A nanobody against a Ramlibacter ATP-binding protein

The binder, a nanobody, covered a largely helical surface of an ATP-binding protein from Ramlibacter, where small and nonpolar side chains lay beside acidic ones. All structures and binding effects here were computed, and none was tested experimentally.

Target sequence: MQDLEFSLPATLADVAQATQRVRDWLPAWLDTGERDAVELALAEALTNIVEHGYAGLLPQDIRVRLVDRPGALEVDVWDRGHPIPLRRLEEADDTTFQFDPTDLEALPEGGMGLALIKAAFQEVRYRRRQGVNRLHLVRRM

Starting binder, numbered sequentially along its chain: EVQLVESGGGLVQTGDSLRLSCAASGSLSDDYIAAWFRQAPGKQRELVARVFPNGSIGYADFAKVRFTISRDTAKQTVYLQMSSLRPEDTAVYYCAVISDRKLYWGQGTQVTVSS

Backbone model:
Amino acid sequence: MQDLEFSLPATLADVAQATQRVRDWLPAWLDTGERDAVELALAEALTNIVEHGYAGLLPQDIRVRLVDRPGALEVDVWDRGHPIPLRRLEEADDTTFQFDPTDLEALPEGGMGLALIKAAFQEVRYRRRQGVNRLHLVRRM
Amino acid sequence: EVQLVESGGGLVQTGDSLRLSCAASGSLSDDYIAAWFRQAPGKQRELVARVFPNGSIGYADFAKVRFTISRDTAKQTVYLQMSSLRPEDTAVYYCAVISDRKLYWGQGTQVTVSS
Repeated sequence: MQDLEFSLPATLADVAQATQRVRDWLPAWLDTGERDAVELALAEALTNIVEHGYAGLLPQDIRVRLVDRPGALEVDVWDRGHPIPLRRLEEADDTTFQFDPTDLEALPEGGMGLALIKAAFQEVRYRRRQGVNRLHLVRRM
Repeated sequence: EVQLVESGGGLVQTGDSLRLSCAASGSLSDDYIAAWFRQAPGKQRELVARVFPNGSIGYADFAKVRFTISRDTAKQTVYLQMSSLRPEDTAVYYCAVISDRKLYWGQGTQVTVSS
């Protein structure tokens, strides 16, 4: 199966088209429920970049790559927006915490979205380098 | 195999309240995520609300004032309390659960809000 790689403008309409394109590409070893989980997680990741990563910035394209290798699906997402704070990423990994629903800026939306991503992927790595954020996801068979 | 069954939908008037319920059969993982989605005629399915392990909650913008998601983990049951219903809330409402990295859907329950 050939890799899928593309870029999309940072708009919600383009996120919707991108997640459909990914779903149509997903390998046959994923059953319907697994494909739904991956699609939802990717939609959440891309939406977070559009709504929060580019807050107060001029939006730039988001790059996506999917690789179906023996025993695993790998997904990479690159953007140039604001990075997700590492503390929120780690909190989404192992625990959830109570938050004040009346303080929308204090809500860990990226952290809550990453909890959904971690429900679909066994490995979630996030790094910022030279102004580029990379989210790397692995779902094992 | 997990199966989800929604209930509580129906025909109501603008301004009314409804409470939707979703009961899971089968065993869910300790870290399951639950959500409600809706799909209006001719539209794509959209997220309404989600609840994460340990009770953290997220809402779509249209829902965060008028709707409340909750769950009873002992009963494996998820609720959506809807208040101040409007005709644009008319849709089939679907329960969804992510458990063991797999997404399960209920069959849906119809909510119709008349003017």

The starting binder's CDR3 loop reached target D31 to A37, A119, Q122 and R139, while CDR2 touched A115 and the framework met D36 and L40. Each mutant was compared with the reference, the best design up to that point.

1. I to V at position 33 (CDR1) with K to F at position 102 (CDR3) likely made a poorer binder than the reference. Binder I33 had grazed target A115 and A119, and K102 had formed a salt bridge with target D31, which phenylalanine cannot do. The mutant could not be placed reliably.

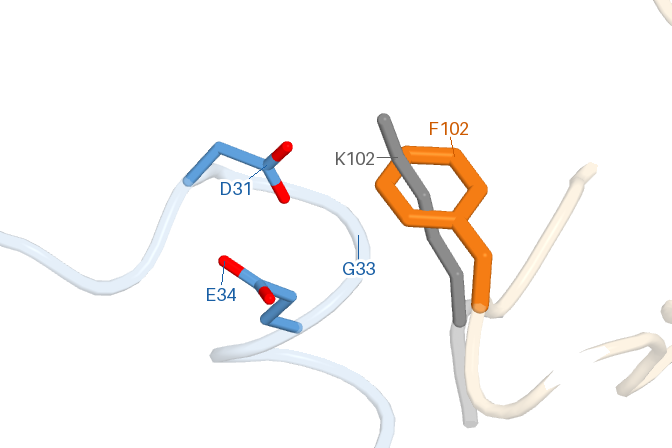
K to F at position 102 near target D31, G33 and E34, overlaid on the earlier pose, with the old side chain gray, the new one orange and target residues blue. Throughout, dashed lines are the polar contacts of just the one model drawn; only those that persist from model to model count as bonds in the text.

2. Compared with the reference, the binder carrying F to S at position 52 (CDR2) and K to V at position 102 lost predicted affinity. The replacements removed a ring resting on target A115 and the charge facing target D31. No dependable pose emerged, and either could have been responsible.

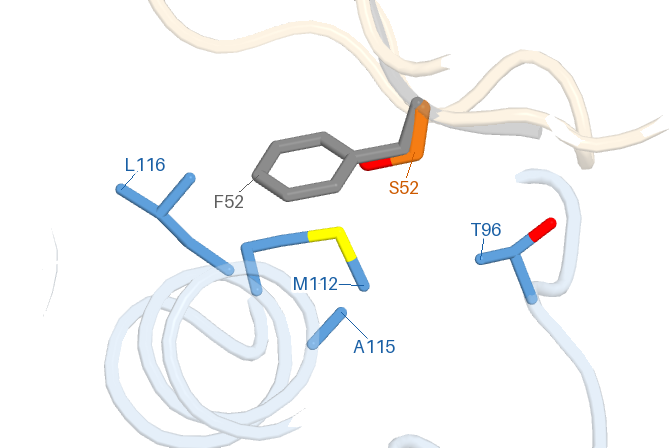
F to S at position 52, overlaid on the earlier pose near target M112, A115 and L116.

3. With R to F at position 101 (CDR3) and K to V at position 102, modeled binding got worse. Binder R101 had lain against target Q122, its backbone hydrogen-bonded to R139. Both neighboring positive charges were now gone, and the mutant's placement was uncertain.

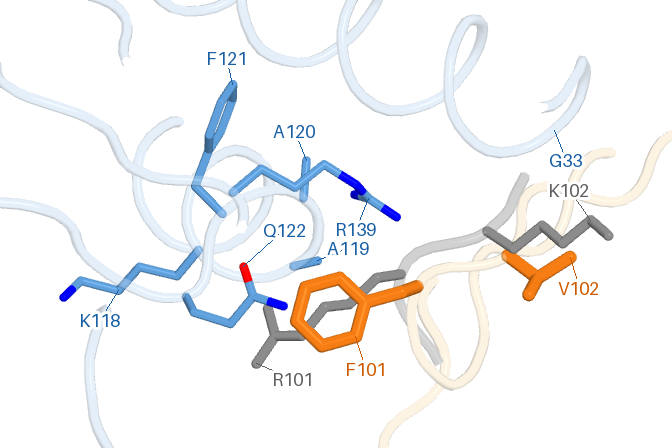
R to F at position 101 and K to V at position 102, overlaid on the earlier pose near target G33, Q122 and R139.

4. The mutant with N to R at position 54 (CDR2) was predicted to engage the target about as strongly as the reference. The asparagine had only brushed target T96, whereas the arginine formed a salt bridge with target D103 and a backbone hydrogen bond to E105. The pose also shifted, perhaps offsetting those contacts, and the replacement was not kept.

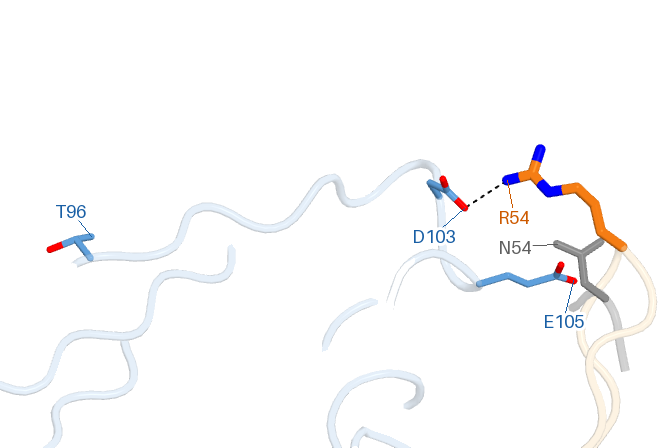
N to R at position 54, with target T96, D103 and E105.

5. S to I at position 56 (CDR2) with R to E at position 101 likely gave a weaker binder. The serine had made no lasting contact, so the charge reversal beside target Q122 and R139 was the more plausible cause, though no trustworthy pose was available to support this.

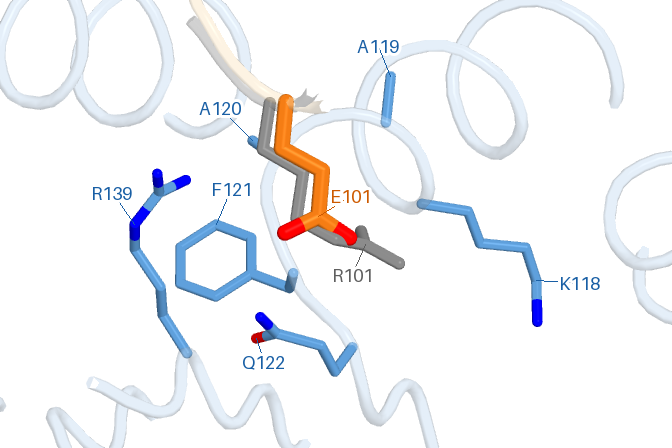
R to E at position 101, overlaid on the earlier pose near target Q122 and R139.

6. The binder carrying I to F at position 57 (CDR2) and L to M at position 103 (CDR3) showed a large gain in predicted affinity and became the reference. Position 57, previously without steady contact, now grazed target M112. Binder M103 retained the backbone hydrogen bond to target G33 and lay against D36 and L40, where leucine had met D36 and A37. Binder R101 also gained contact with target A120. Methionine's longer, flexible chain may have fitted the helix better, but neither replacement was tried alone.

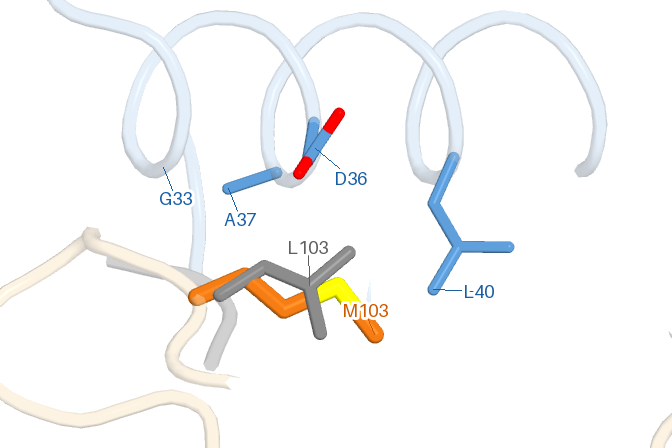
L to M at position 103, with target G33, D36, A37 and L40.

7. With G to T at position 58 (CDR2), modeled binding got better, and this mutant became the reference. Glycine had held no steady contact, while threonine packed against target M112. Covering that nonpolar side chain apparently outweighed the loss of a salt bridge between binder R50 and target E44.

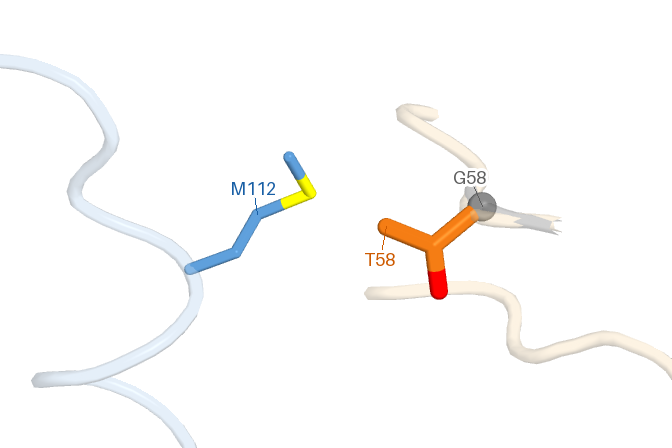
G to T at position 58 beside target M112, with the old binder overlaid on the new pose.

8. The mutant with R to G at position 101 and K to V at position 102 was predicted to engage the target far less strongly. Glycine left no side chain to cover target A119, A120 and Q122, and valine could not pair with target D31. No convincing pose remained.

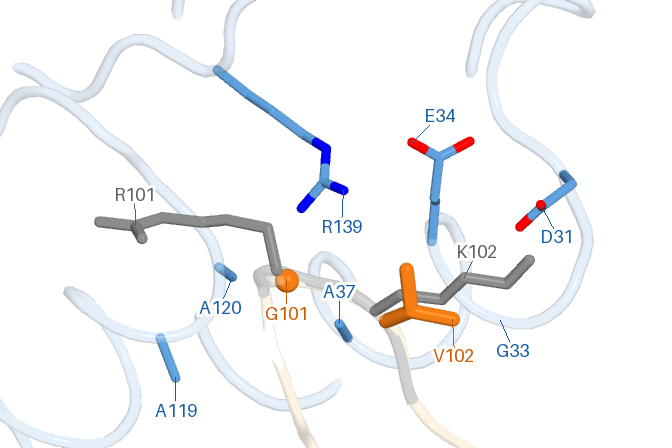
R to G at position 101 and K to V at position 102, with target D31, A119, A120 and R139.

9. F to D at position 52 with R to K at position 101 likely made a better binder, and both were carried forward. Binder D52 touched only target A115, where phenylalanine had also covered M112 and L116. K101 preserved the arginine's contacts, added packing on target F121 and hydrogen-bonded to the backbone of K118. Binder M103 also settled against target L40. Lysine's compact amine may have suited that backbone site, although its share of the gain was not isolated.

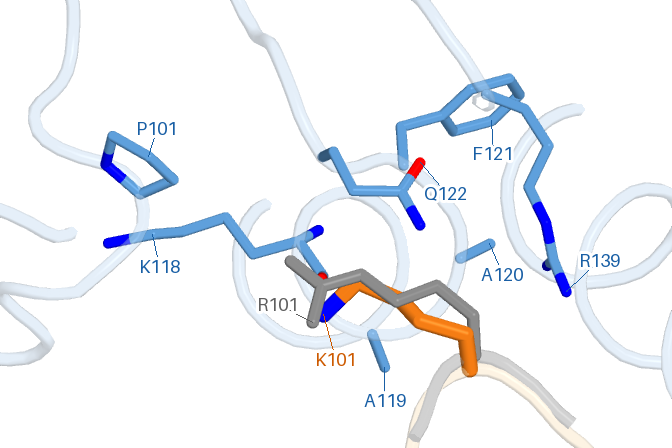
R to K at position 101, with target K118 through Q122 and R139.

10. The binder carrying P to L at position 53 (CDR2) and K to R at position 101 lost predicted affinity. Proline had rested on target L104, whereas leucine only skimmed A115 and A119. Arginine held on to target Q122 and R139 but lost the K118 hydrogen bond and the packing from A119 to F121. The return of the salt bridge from binder R50 to target E44 evidently did not compensate.

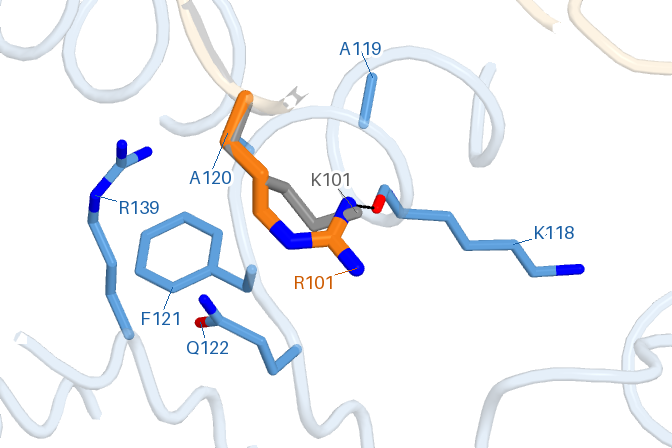
K to R at position 101, with target K118 through Q122 and R139.

11. With I to V at position 33 and R to K at position 50 (CDR2), modeled binding got much worse. Isoleucine had packed against target A115, L116 and A119, which the shorter valine scarcely reached. Position 50 still touched target L116, and binder F37 gained contact with L40. Looser nonpolar packing was a plausible cause, though the lysine may have contributed.

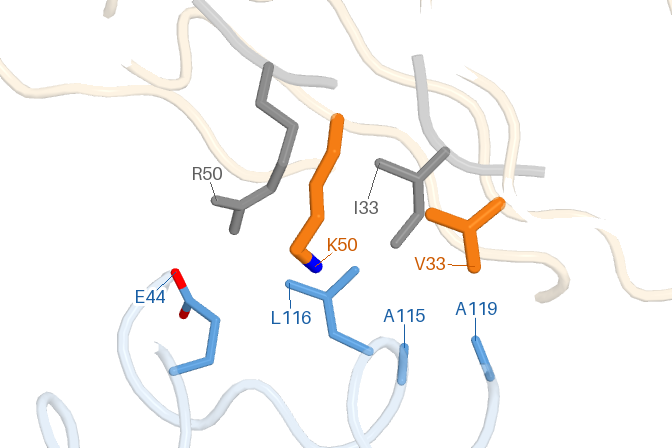
I to V at position 33 and R to K at position 50, with target E44, A115, L116 and A119.

12. The mutant with K to L at position 101 and K to E at position 102 was expected to bind far less strongly. Leucine had no amine to offer the backbone of target K118, and glutamate would probably be repelled by target D31 and E34. The binder's position could not be established.

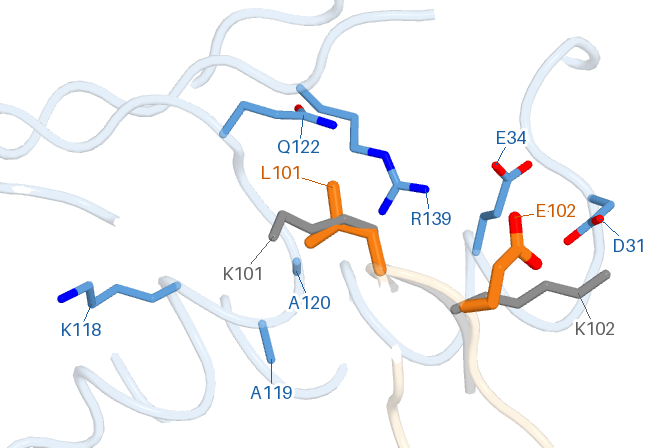
K to L at position 101 and K to E at position 102, overlaid on the earlier pose near target D31, E34 and K118.

13. I to Q at position 98 (CDR3) likely made a much poorer binder. Glutamine kept the isoleucine's contact with target A119, reached A37 and hydrogen-bonded to the A119 backbone, but binder K101 lost its bond to K118. This lone replacement suggested that a polar amide fitted badly among these alanines, despite its added contacts.

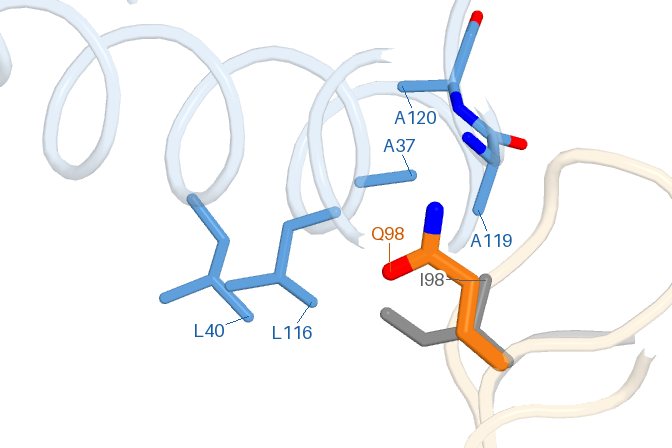
I to Q at position 98, with target A37, L40, L116 and A119.

14. The binder carrying D to N at position 52 and K to P at position 102 showed a large loss of predicted affinity and had no reliable pose. The amide was a modest change beside target A115. Proline seemed the likelier cause, since it removed the charge paired with target D31 and constrained the CDR3 backbone.

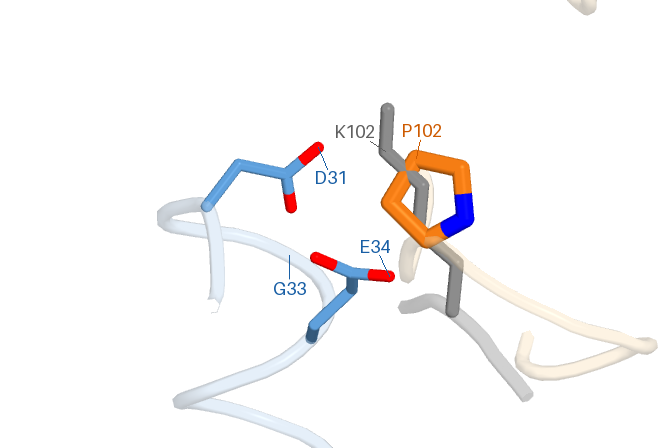
K to P at position 102, overlaid on the earlier pose near target D31, G33 and E34.

15. With D to N at position 31 (CDR1) and I to T at position 33, modeled binding got much worse. Binder position 31 made no steady contact in either form. Threonine lost target A115 and L116 and only brushed A119, again suggesting that this patch needed isoleucine's nonpolar bulk.

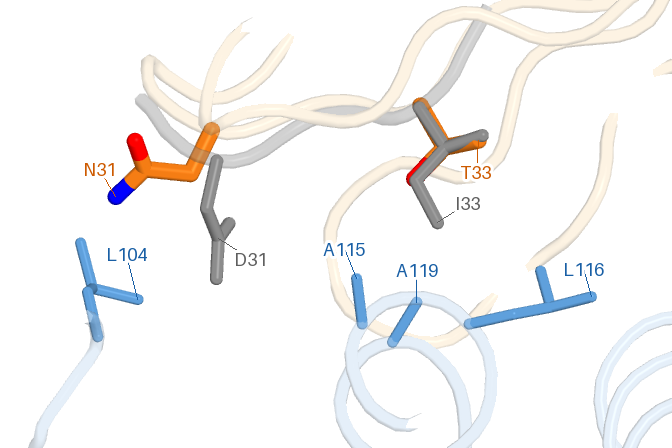
I to T at position 33 and D to N at position 31, with target L104, A115, L116 and A119.

16. The mutant with P to I at position 53 and I to A at position 98 was predicted to engage the target far less strongly. It gave up the proline against target L104 and shortened the side chain covering A119. Without a credible pose, the two effects could not be separated.

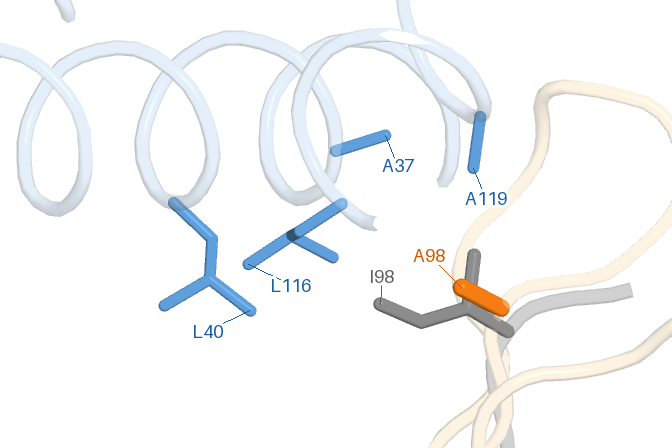
I to A at position 98, with target A37, L40, L116 and A119.

17. K to P at position 102 with M to L at position 103 likely made a much poorer binder, with no settled pose. Methionine had spanned target G33, D36, A37 and L40. Leucine had been compatible with the starting pose, so suspicion fell mainly on proline and the missing charge beside target D31.

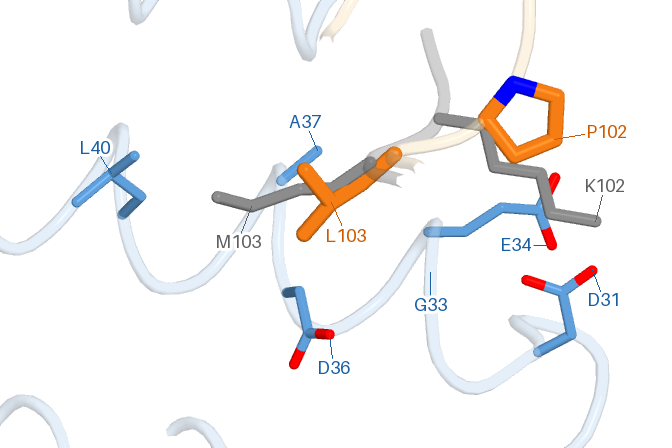
K to P at position 102 and M to L at position 103, overlaid on the earlier pose near target D31, G33, D36 and L40.

The best design was mutant 9, predicted to bind far better than the start. It carried D52, F57, T58, K101 and M103, and its interface was modeled with confidence.

Final binder: EVQLVESGGGLVQTGDSLRLSCAASGSLSDDYIAAWFRQAPGKQRELVARVDPNGSFTYADFAKVRFTISRDTAKQTVYLQMSSLRPEDTAVYYCAVISDKKMYWGQGTQVTVSS

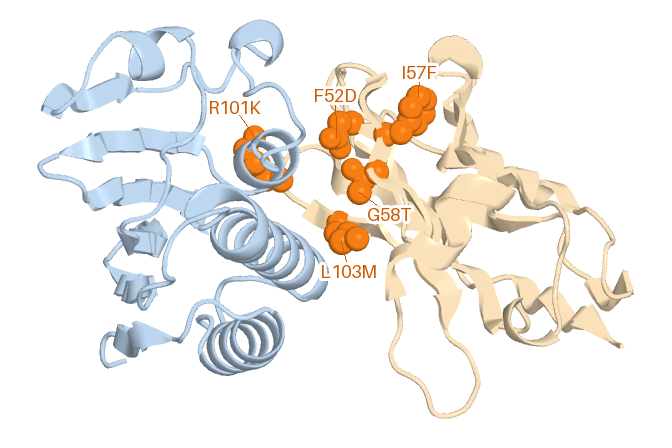
The whole final complex, with the target pale blue, the binder pale orange and side chains differing from the start as orange spheres.

The predictions favored nonpolar bulk over the target's A115, L116 and A119, supplied by binder I33 and I98, with P53 against target L104. In CDR3 they favored lysine at 101 to reach the backbone of target K118, lysine at 102 to pair with target D31, and methionine at 103 along the helix from G33 to L40. Binder R50 on target L116 and W105, hydrogen-bonded to target D36, supported this core. Threonine at 58 helped on its own, although its contact with target M112 was not evident in the final model, and position 52 did not require a ring.

They disfavored smaller or polar residues at binder positions 33 and 98, replacing P53, and removing the positive charge at 101 or 102. Of these, only glutamine at 98 was tried alone, so the rest remained inferences from paired replacements. An added salt bridge or hydrogen bond did not by itself ensure better predicted binding.